Target, a tail fiber assembly protein from Enterobacterales: MNKFYKGSFYPEALKDVYISAGSWPENGADVDDETMAIYTGVAPEGKTLGADKNGNPAWIDIPPLSAEQQIIQAEQKRTVLRSMADKEIVWRQDAFDAEIATAEETAALSEWKKYRVLLMRVDTSNPVWPTPPGEQAN

Starting binder, a 73-residue minibinder: SLKKEIKALRKLLKKYGFPHYGHSLQNLQEVYKALKKEKKKKKKKTEKEMKFIEELFKKLIKHSKKQIKRRIQ

Co-folded model of the target and the binder:
């Protein structure tokens, strides 16, 4: 038998330890070991652990990200994509500057530079991502 | 270290909208700390309880990482 409270399980077998630590919940639903095993397992696609109206464990829809969280996620994606573009640009720029770049390297250098500029123009509050060179083009 | 990894994971869980998994990790850490203190008193029951908590940690870390991965995709 276990307690479920505010998204966490508290096994009855460990109650004395939780009390000693001052963290045994005084409220919550009593759930059997089989229920705890289900809801400490892998959630279905699109679901996360939550509670129903009665405080029992249930699979609930994953809540949408806040506007602030979406901006942070977009900023991180932009950072990763820019790092990739920098890597593709740096050695091709070196080859171009040393006058040993192939025509293919020079053309790709131009495409990666364009891509990097478009990345820096993405509005992270409403992102529209440019396609990297070579992904959907020829 | 595991402690450093859990700290980083809790930050990601909050950032991607899963603070309840982060709270569960914190609760397990507190119980594990209390159990380590009891183990120094050489209680046989405490080793079984520590193993149980370690299994809960493994599950919760695995599922937390999976939820973050699903959200990012």
């Amino acid at each position: 038998m276990n307690k479920f409270y505010k998204g966490s399980f508290y096994p009855e077998a460990l109650k004395d330890v939780y009390i000693s630590a001052g963290s045994w919940p005084e409220n919550g639903a009593d759930v059997d070991d089989e229920t705890m095993a289900i809801y400490t397992g892998v959630a279905p696609e699109g679901k996360t652990l939550g509670a129903d109206k009665n405080g029992n464990p249930a699979w609930i829809d994953i809540p949408p990200l806040s506007a602030e969280q979406q901006i942070i996620q977009a900023e991180q994606k932009r950072t990763v994509l820019r790092s990739m573009a920098d890597k593709e640009i740096v050695w091709r720029q070196d080859a171009f500057d040393a006058e040993i770049a192939t025509a293919e390297e020079t053309a790709a250098l131009s495409e990666w530079k364009k891509y990097r500029v478009l990345l820096m123009r993405v509005d992270t509050s409403n992102p529209v991502w440019p396609t990297p060179p070579g992904e959907q083009a020829n | 270290s595991l402690k450093k990894e859990i700290k980083a994971l809790r930050k990601l869980l909050k950032k991607y909208g899963f603070p309840h998994y982060g709270h569960s990790l914190q609760n397990l850490q507190e119980v594990y700390k209390a159990l380590k203190k009891e183990k120094k008193k050489k209680k046989k029951k405490t080793e079984k309880e520590m193993k149980f908590i370690e299994e809960l940690f493994k599950k919760l870390i695995k599922h937390s990482k999976k939820q973050i991965k699903r959200r990012i995709q």

The site spans the target's strand residues S8 to Y10 and K47 to L49, helical residues including V17, Y18, T40 and Q69, and adjoining loops. The binder meets it with three helices and a loop. All structures and binding effects here come from computation, not experiment.

Step 1. Should E30->L bind worse than the running best, for now the starting design?

Result: Yes, it is predicted to bind worse. E30, in binder helix 2, only grazes target S23, and with leucine the complex cannot be placed reliably. Losing a surface charge may matter, but so faint a contact does not explain the decline.

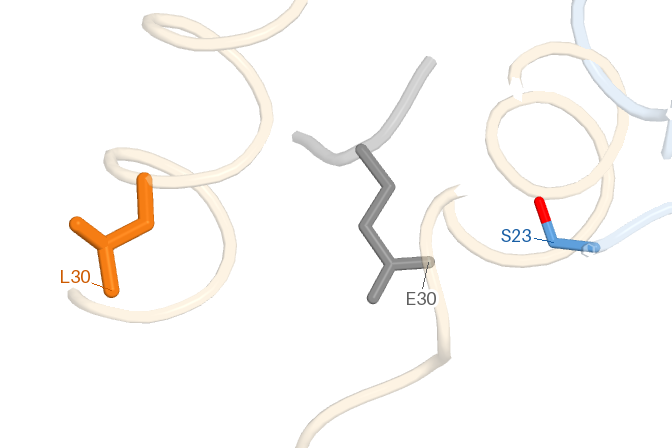
E30->L near target S23, overlaid on the earlier design's pose, with the old side chain gray, the new one orange and target residues blue. Only one of the repeated predictions is pictured each time, with dashes for its possible hydrogen bonds; only those that persist from model to model count as bonds in the text.

Step 2. Is it true that R71->Y binds more poorly than the running best?

Result: Yes, according to the prediction. R71, in binder helix 3, hydrogen-bonds to the backbone of target P63 and rests against L65. The tyrosine variant has no dependable pose, perhaps because a rigid ring cannot reproduce arginine's flexible reach.

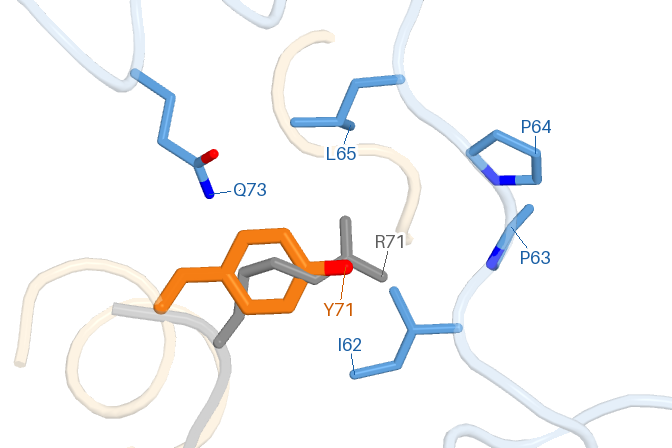
R71->Y with target I62, P63, P64, L65 and Q73.

Step 3. Is H63->T a gain-of-affinity substitution?

Result: Yes, predicted affinity improves, and this becomes the running best. In binder helix 3, threonine keeps histidine's hydrogen bond to the target T40 backbone and its contact with G41, but no longer reaches V42. Binder Y21 now touches target L49 and bonds to its backbone, although binder E49 comes near the like-charged target D16. The smaller side chain may let the helices settle closer.

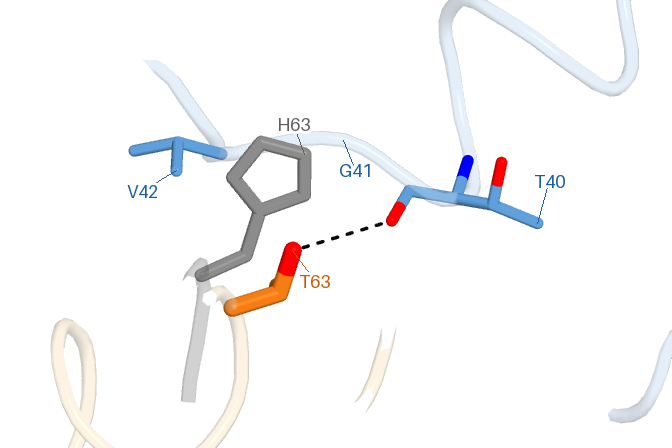
H63->T with target T40, G41 and V42.

Step 4. Is binding better after L28->H, or not?

Result: It is not; the prediction is far worse. L28, in binder helix 2, just brushes target L14 and Y18, yet histidine leaves the binding mode uncertain. Leucine may support the binder's own packing, which those light contacts would not reveal.

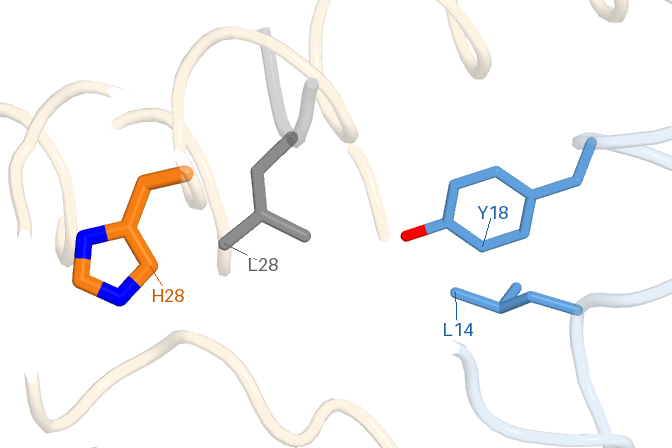
L28->H with target L14 and Y18.

Step 5. Were the binder to carry L28->I, how would it fare?

Result: Likely far worse than the running best. Leucine's light touch on target L14 and Y18 again gives way to an unresolved pose. Isoleucine is equally hydrophobic but branches nearer the backbone, so both variants suggest that leucine's particular shape matters.

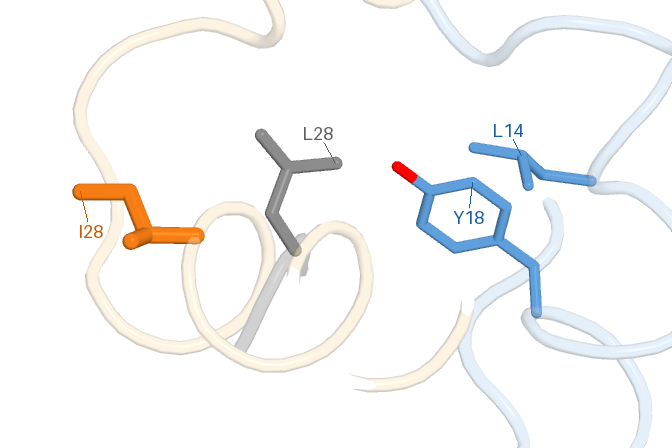
L28->I with target L14 and Y18.

Step 6. Which word fits binding after L60->N: stronger or weaker?

Result: Weaker, as modelled. L60, in binder helix 3, lies against target T40, whereas asparagine makes no lasting contact. Binder L56 also leaves T40, and binder Y21 loses its bond to the target L49 backbone. A polar amide probably disrupts the nonpolar cover around T40's methyl group.

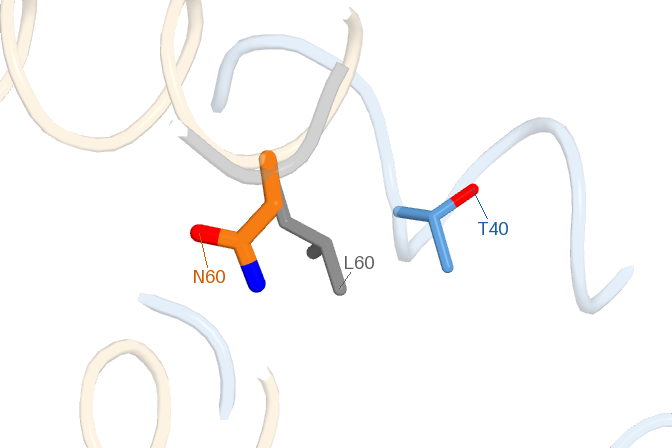
L60->N with target T40.

Step 7. Should V31->F bind worse than the running best?

Result: Yes, weaker binding is expected. V31, in binder helix 2, nestles against target V17 and Y18. With phenylalanine no trustworthy arrangement emerges, plausibly because the ring is too large for the space.

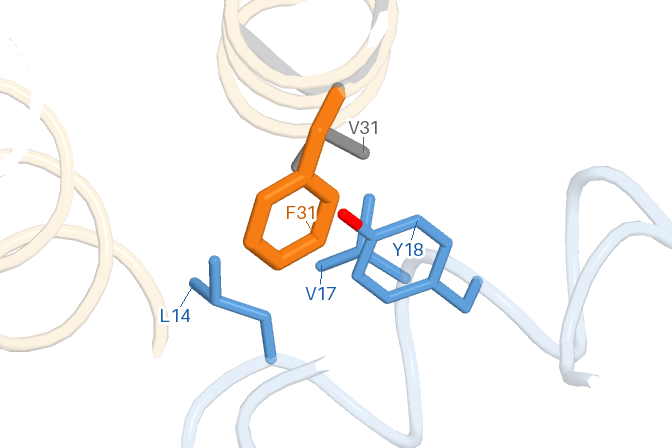
V31->F overlaid on the earlier design's pose, with target L14, V17 and Y18.

Step 8. Is it true that V31->R binds more poorly?

Result: Yes, the computed loss is large. Valine's fit against target V17 and Y18 is replaced by an uncertain pose. Arginine brings both bulk and charge to a hydrophobic patch, which may explain why it fares worse than phenylalanine.

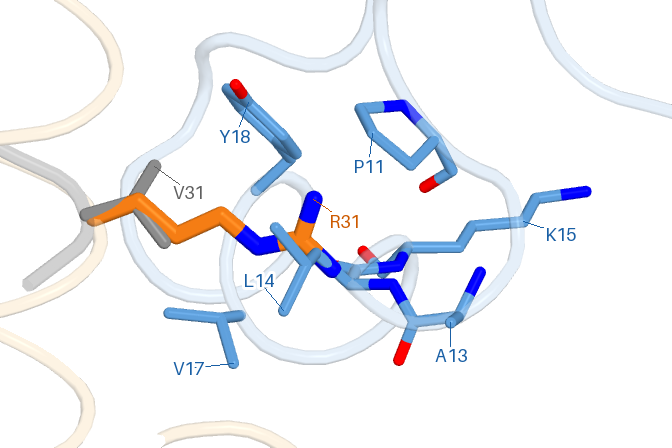
V31->R overlaid on the earlier design's pose, with target residues including L14, V17 and Y18.

Step 9. Is Q67->F a gain-of-affinity substitution?

Result: No, it sharply reduces predicted affinity. Q67, in binder helix 3, hydrogen-bonds to the backbone of target K47. Phenylalanine's side chain cannot make that bond, a likely reason the variant has no convincing placement.

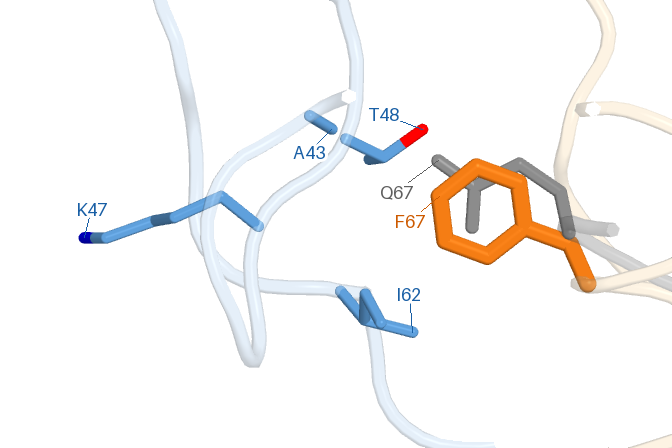
Q67->F with target A43, K47, T48 and I62.

Step 10. Is binding better after F52->W, or not?

Result: Not better; it is predicted to be about the same, so F52 stays. In binder helix 3, phenylalanine covers target P11, A13 and L14. Tryptophan keeps P11 and L14 and trades A13 for M36, while binder H20 gains contact with target L49. Either aromatic ring seems to suit this nonpolar surface.

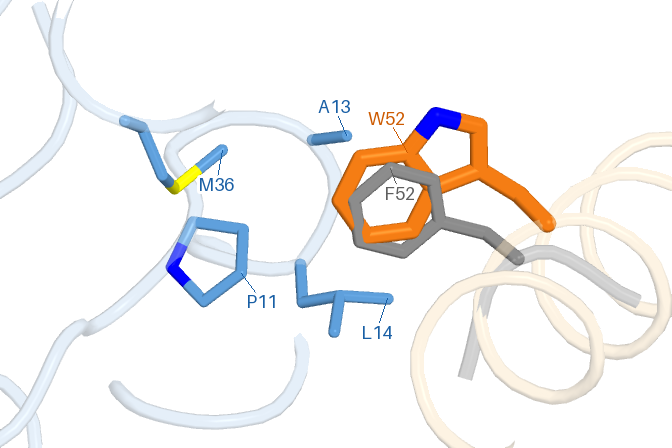
F52->W with target P11, A13, L14 and M36.

Step 11. Were the binder to carry F18->V, how would it fare?

Result: Likely much worse than the running best. F18, in the binder loop between helices 1 and 2, leans on target T48 and I62. Valine is probably too short to span them, and the model finds no reliable way to seat the variant.

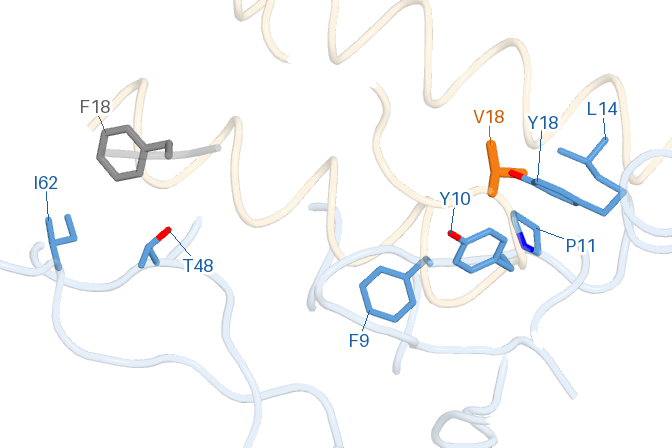
F18->V overlaid on the earlier design's pose, with target residues including T48 and I62.

Step 12. Which word fits binding after V31->S: stronger or weaker?

Result: Weaker, by prediction. Serine offers little nonpolar surface to target V17 and Y18, and the pose becomes doubtful. With larger, charged and smaller polar replacements all losing ground, binder position 31 appears to need a compact hydrophobic group.

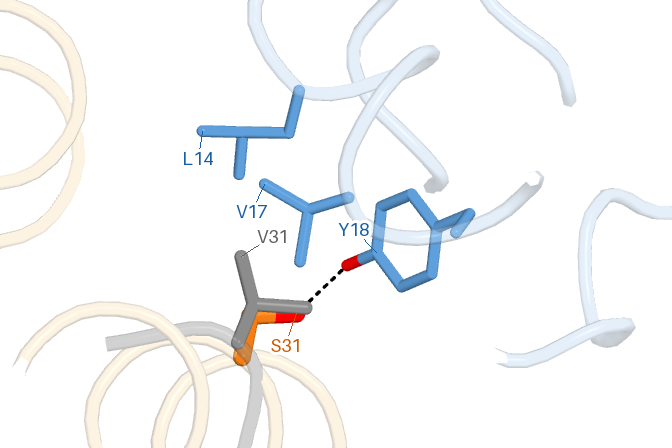
V31->S with target L14, V17 and Y18.

Step 13. Should H20->Q bind worse than the running best?

Result: No, it should bind better, and the substitution is carried forward. In the running best, H20 in binder helix 2 touches only target G7. Glutamine keeps that contact and hydrogen-bonds to target T48 and the L49 backbone, as histidine did in the starting design. Its flexible amide may reach these partners more easily, outweighing binder R71's lost contact with target I62.

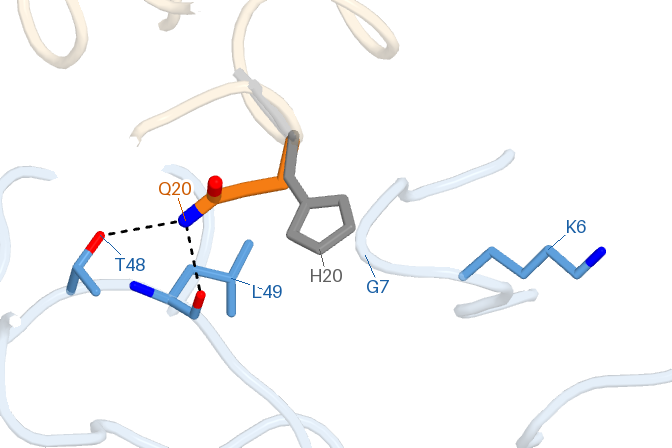
H20->Q with target K6, G7, T48 and L49.

Step 14. Is it true that K15->I binds more poorly?

Result: No, it is predicted to bind more strongly and becomes the running best. The backbone of K15, in binder helix 1, bonds to target Q69, while isoleucine merely skims target L65 and I72. Binder Q67 gains contact with target T48, but binder Y16 loses its bond to target Q76 and binder V31 leaves target L14. These contacts do not clearly account for the gain.

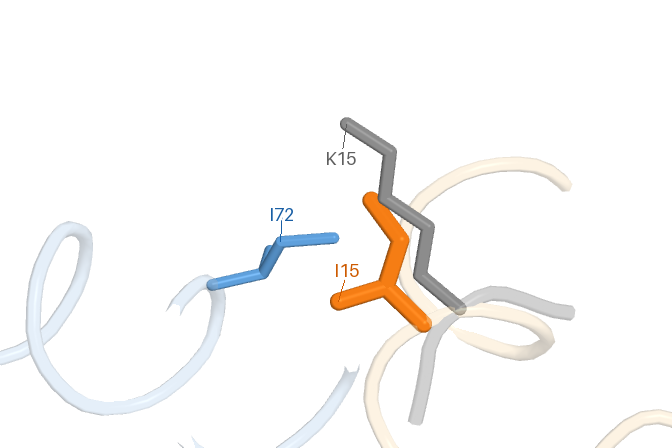
K15->I with target I72.

Step 15. Is T63->N a gain-of-affinity substitution?

Result: No, it reduces computed affinity. Asparagine keeps threonine's contacts with target T40 and G41, adds a bond to the G41 backbone and reaches V42. However, binder L56 leaves target T40 and binder K59 loses its bond to the target A37 backbone, although binder E49 does move away from target D16. Like histidine, asparagine may reach farther at the expense of the neighboring fit.

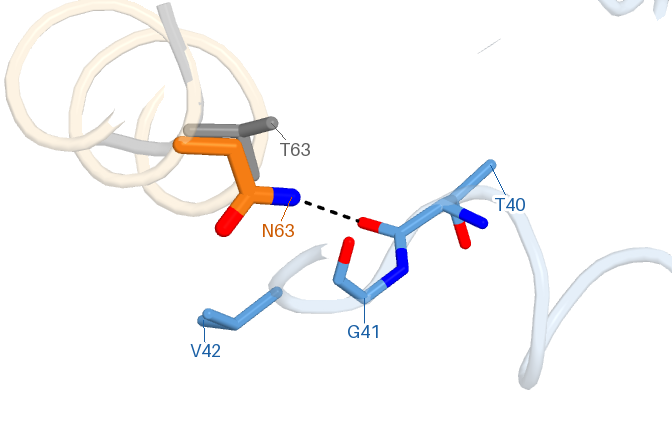
T63->N with target T40, G41 and V42.

Step 16. Is binding better after L35->Q, or not?

Result: No, it is modelled as far worse. At this position in binder helix 2, both side chains touch target V17, but an amide is a poorer partner for valine. Binder Q67 also loses its hydrogen bond and packing with target T48, suggesting that the disturbance spreads.

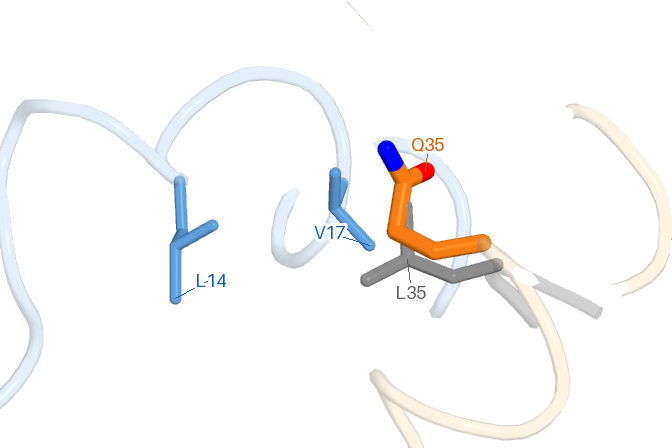
L35->Q with target L14 and V17.

Step 17. Were the binder to carry S24->D, how would it fare?

Result: Likely worse than the running best. In binder helix 2, aspartate keeps serine's hydrogen bond to target S8, presses against that residue and bonds to the F9 backbone. Binder N27 gains a bond to target S8 and binder K45 touches target D16, but binder Q67 again lets go of target T48. That loss, or the cost of burying a charge, may outweigh the additions.

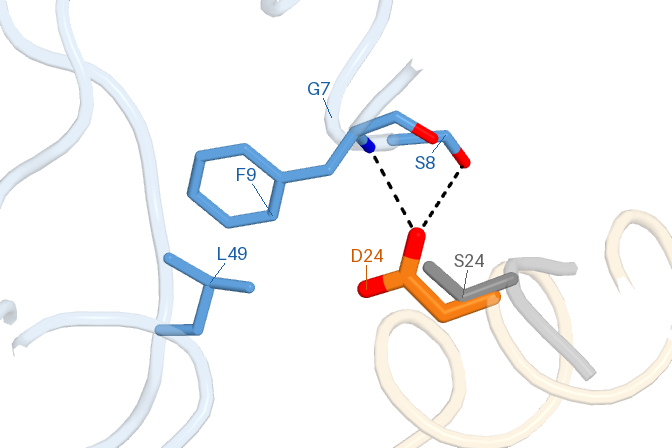
S24->D with target G7, S8, F9 and L49.

Step 18. Which word fits binding after Y21->W: stronger or weaker?

Result: Much weaker, in the prediction. Y21, in binder helix 2, sits against target L49. Tryptophan also reaches target T40 and bonds to T48, and binder Y16 regains its bond to target Q76. Yet binder Q20 loses target G7 and T48, and binder L56 leaves target T40. The larger ring seems to crowd out its neighbors.

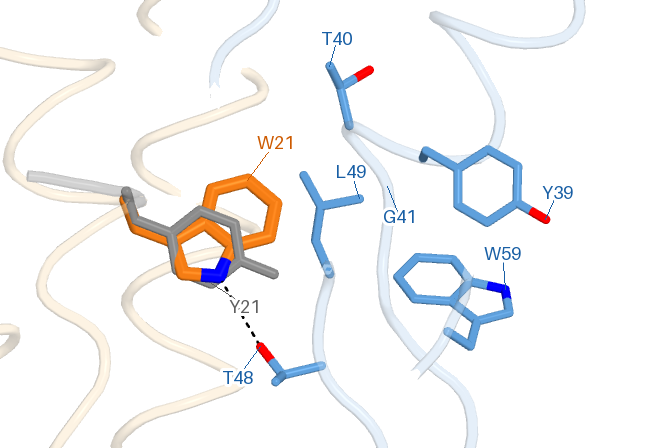
Y21->W with target residues including T40, T48 and L49.

Step 19. Should K59->F bind worse than the running best?

Result: Yes, it is expected to bind far worse. K59, in binder helix 3, lies along target T40 and hydrogen-bonds to it and to the A37 backbone. Phenylalanine hardly reaches T40, and binder L56 and L60 lose it too. Separating binder E49 from target D16 evidently does not compensate. Lysine probably suits this spot by combining a nonpolar stem with a hydrogen-bonding tip.

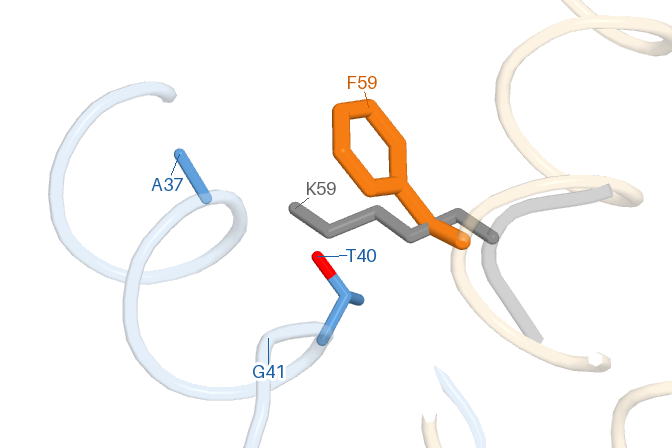
K59->F with target A37, T40 and G41.

The best design overall carries H63->T, H20->Q and K15->I. It is predicted to bind far better than the starting design, with a confidently modelled interface.

Final binder: SLKKEIKALRKLLKIYGFPQYGHSLQNLQEVYKALKKEKKKKKKKTEKEMKFIEELFKKLIKTSKKQIKRRIQ

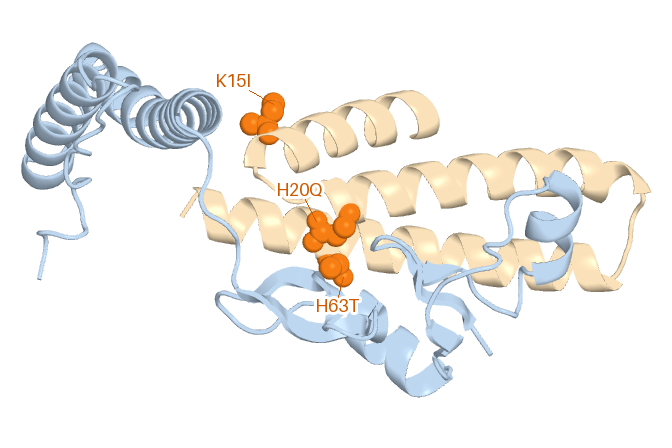
The final complex, with the target pale blue, the binder pale orange and side chains that differ from the start as orange spheres.

The predictions favor closely sized hydrophobic side chains against the target's P11 to Y18 stretch: valine at binder position 31, leucine at 28 and 35, and either aromatic tested at 52. Elsewhere, they favor binder F18 against target T48 and I62, Y21 against target L49, and isoleucine over lysine at binder position 15.

Around target T40, they favor the nonpolar cover of binder L56 and L60, with hydrogen bonds from binder K59 and a compact T63. The target's strands suit neutral polar partners at binder Q20, S24 and Q67, while binder R71 reaches the target P63 backbone.

The predictions argue against replacing these hydrogen-bonding side chains with aromatic rings, putting polar groups on the hydrophobic patches, or assuming that lightly touching positions such as binder 28 and 30 are free to change. They also disfavor substitutions that add local contacts while pulling neighbors away from target T40 or T48.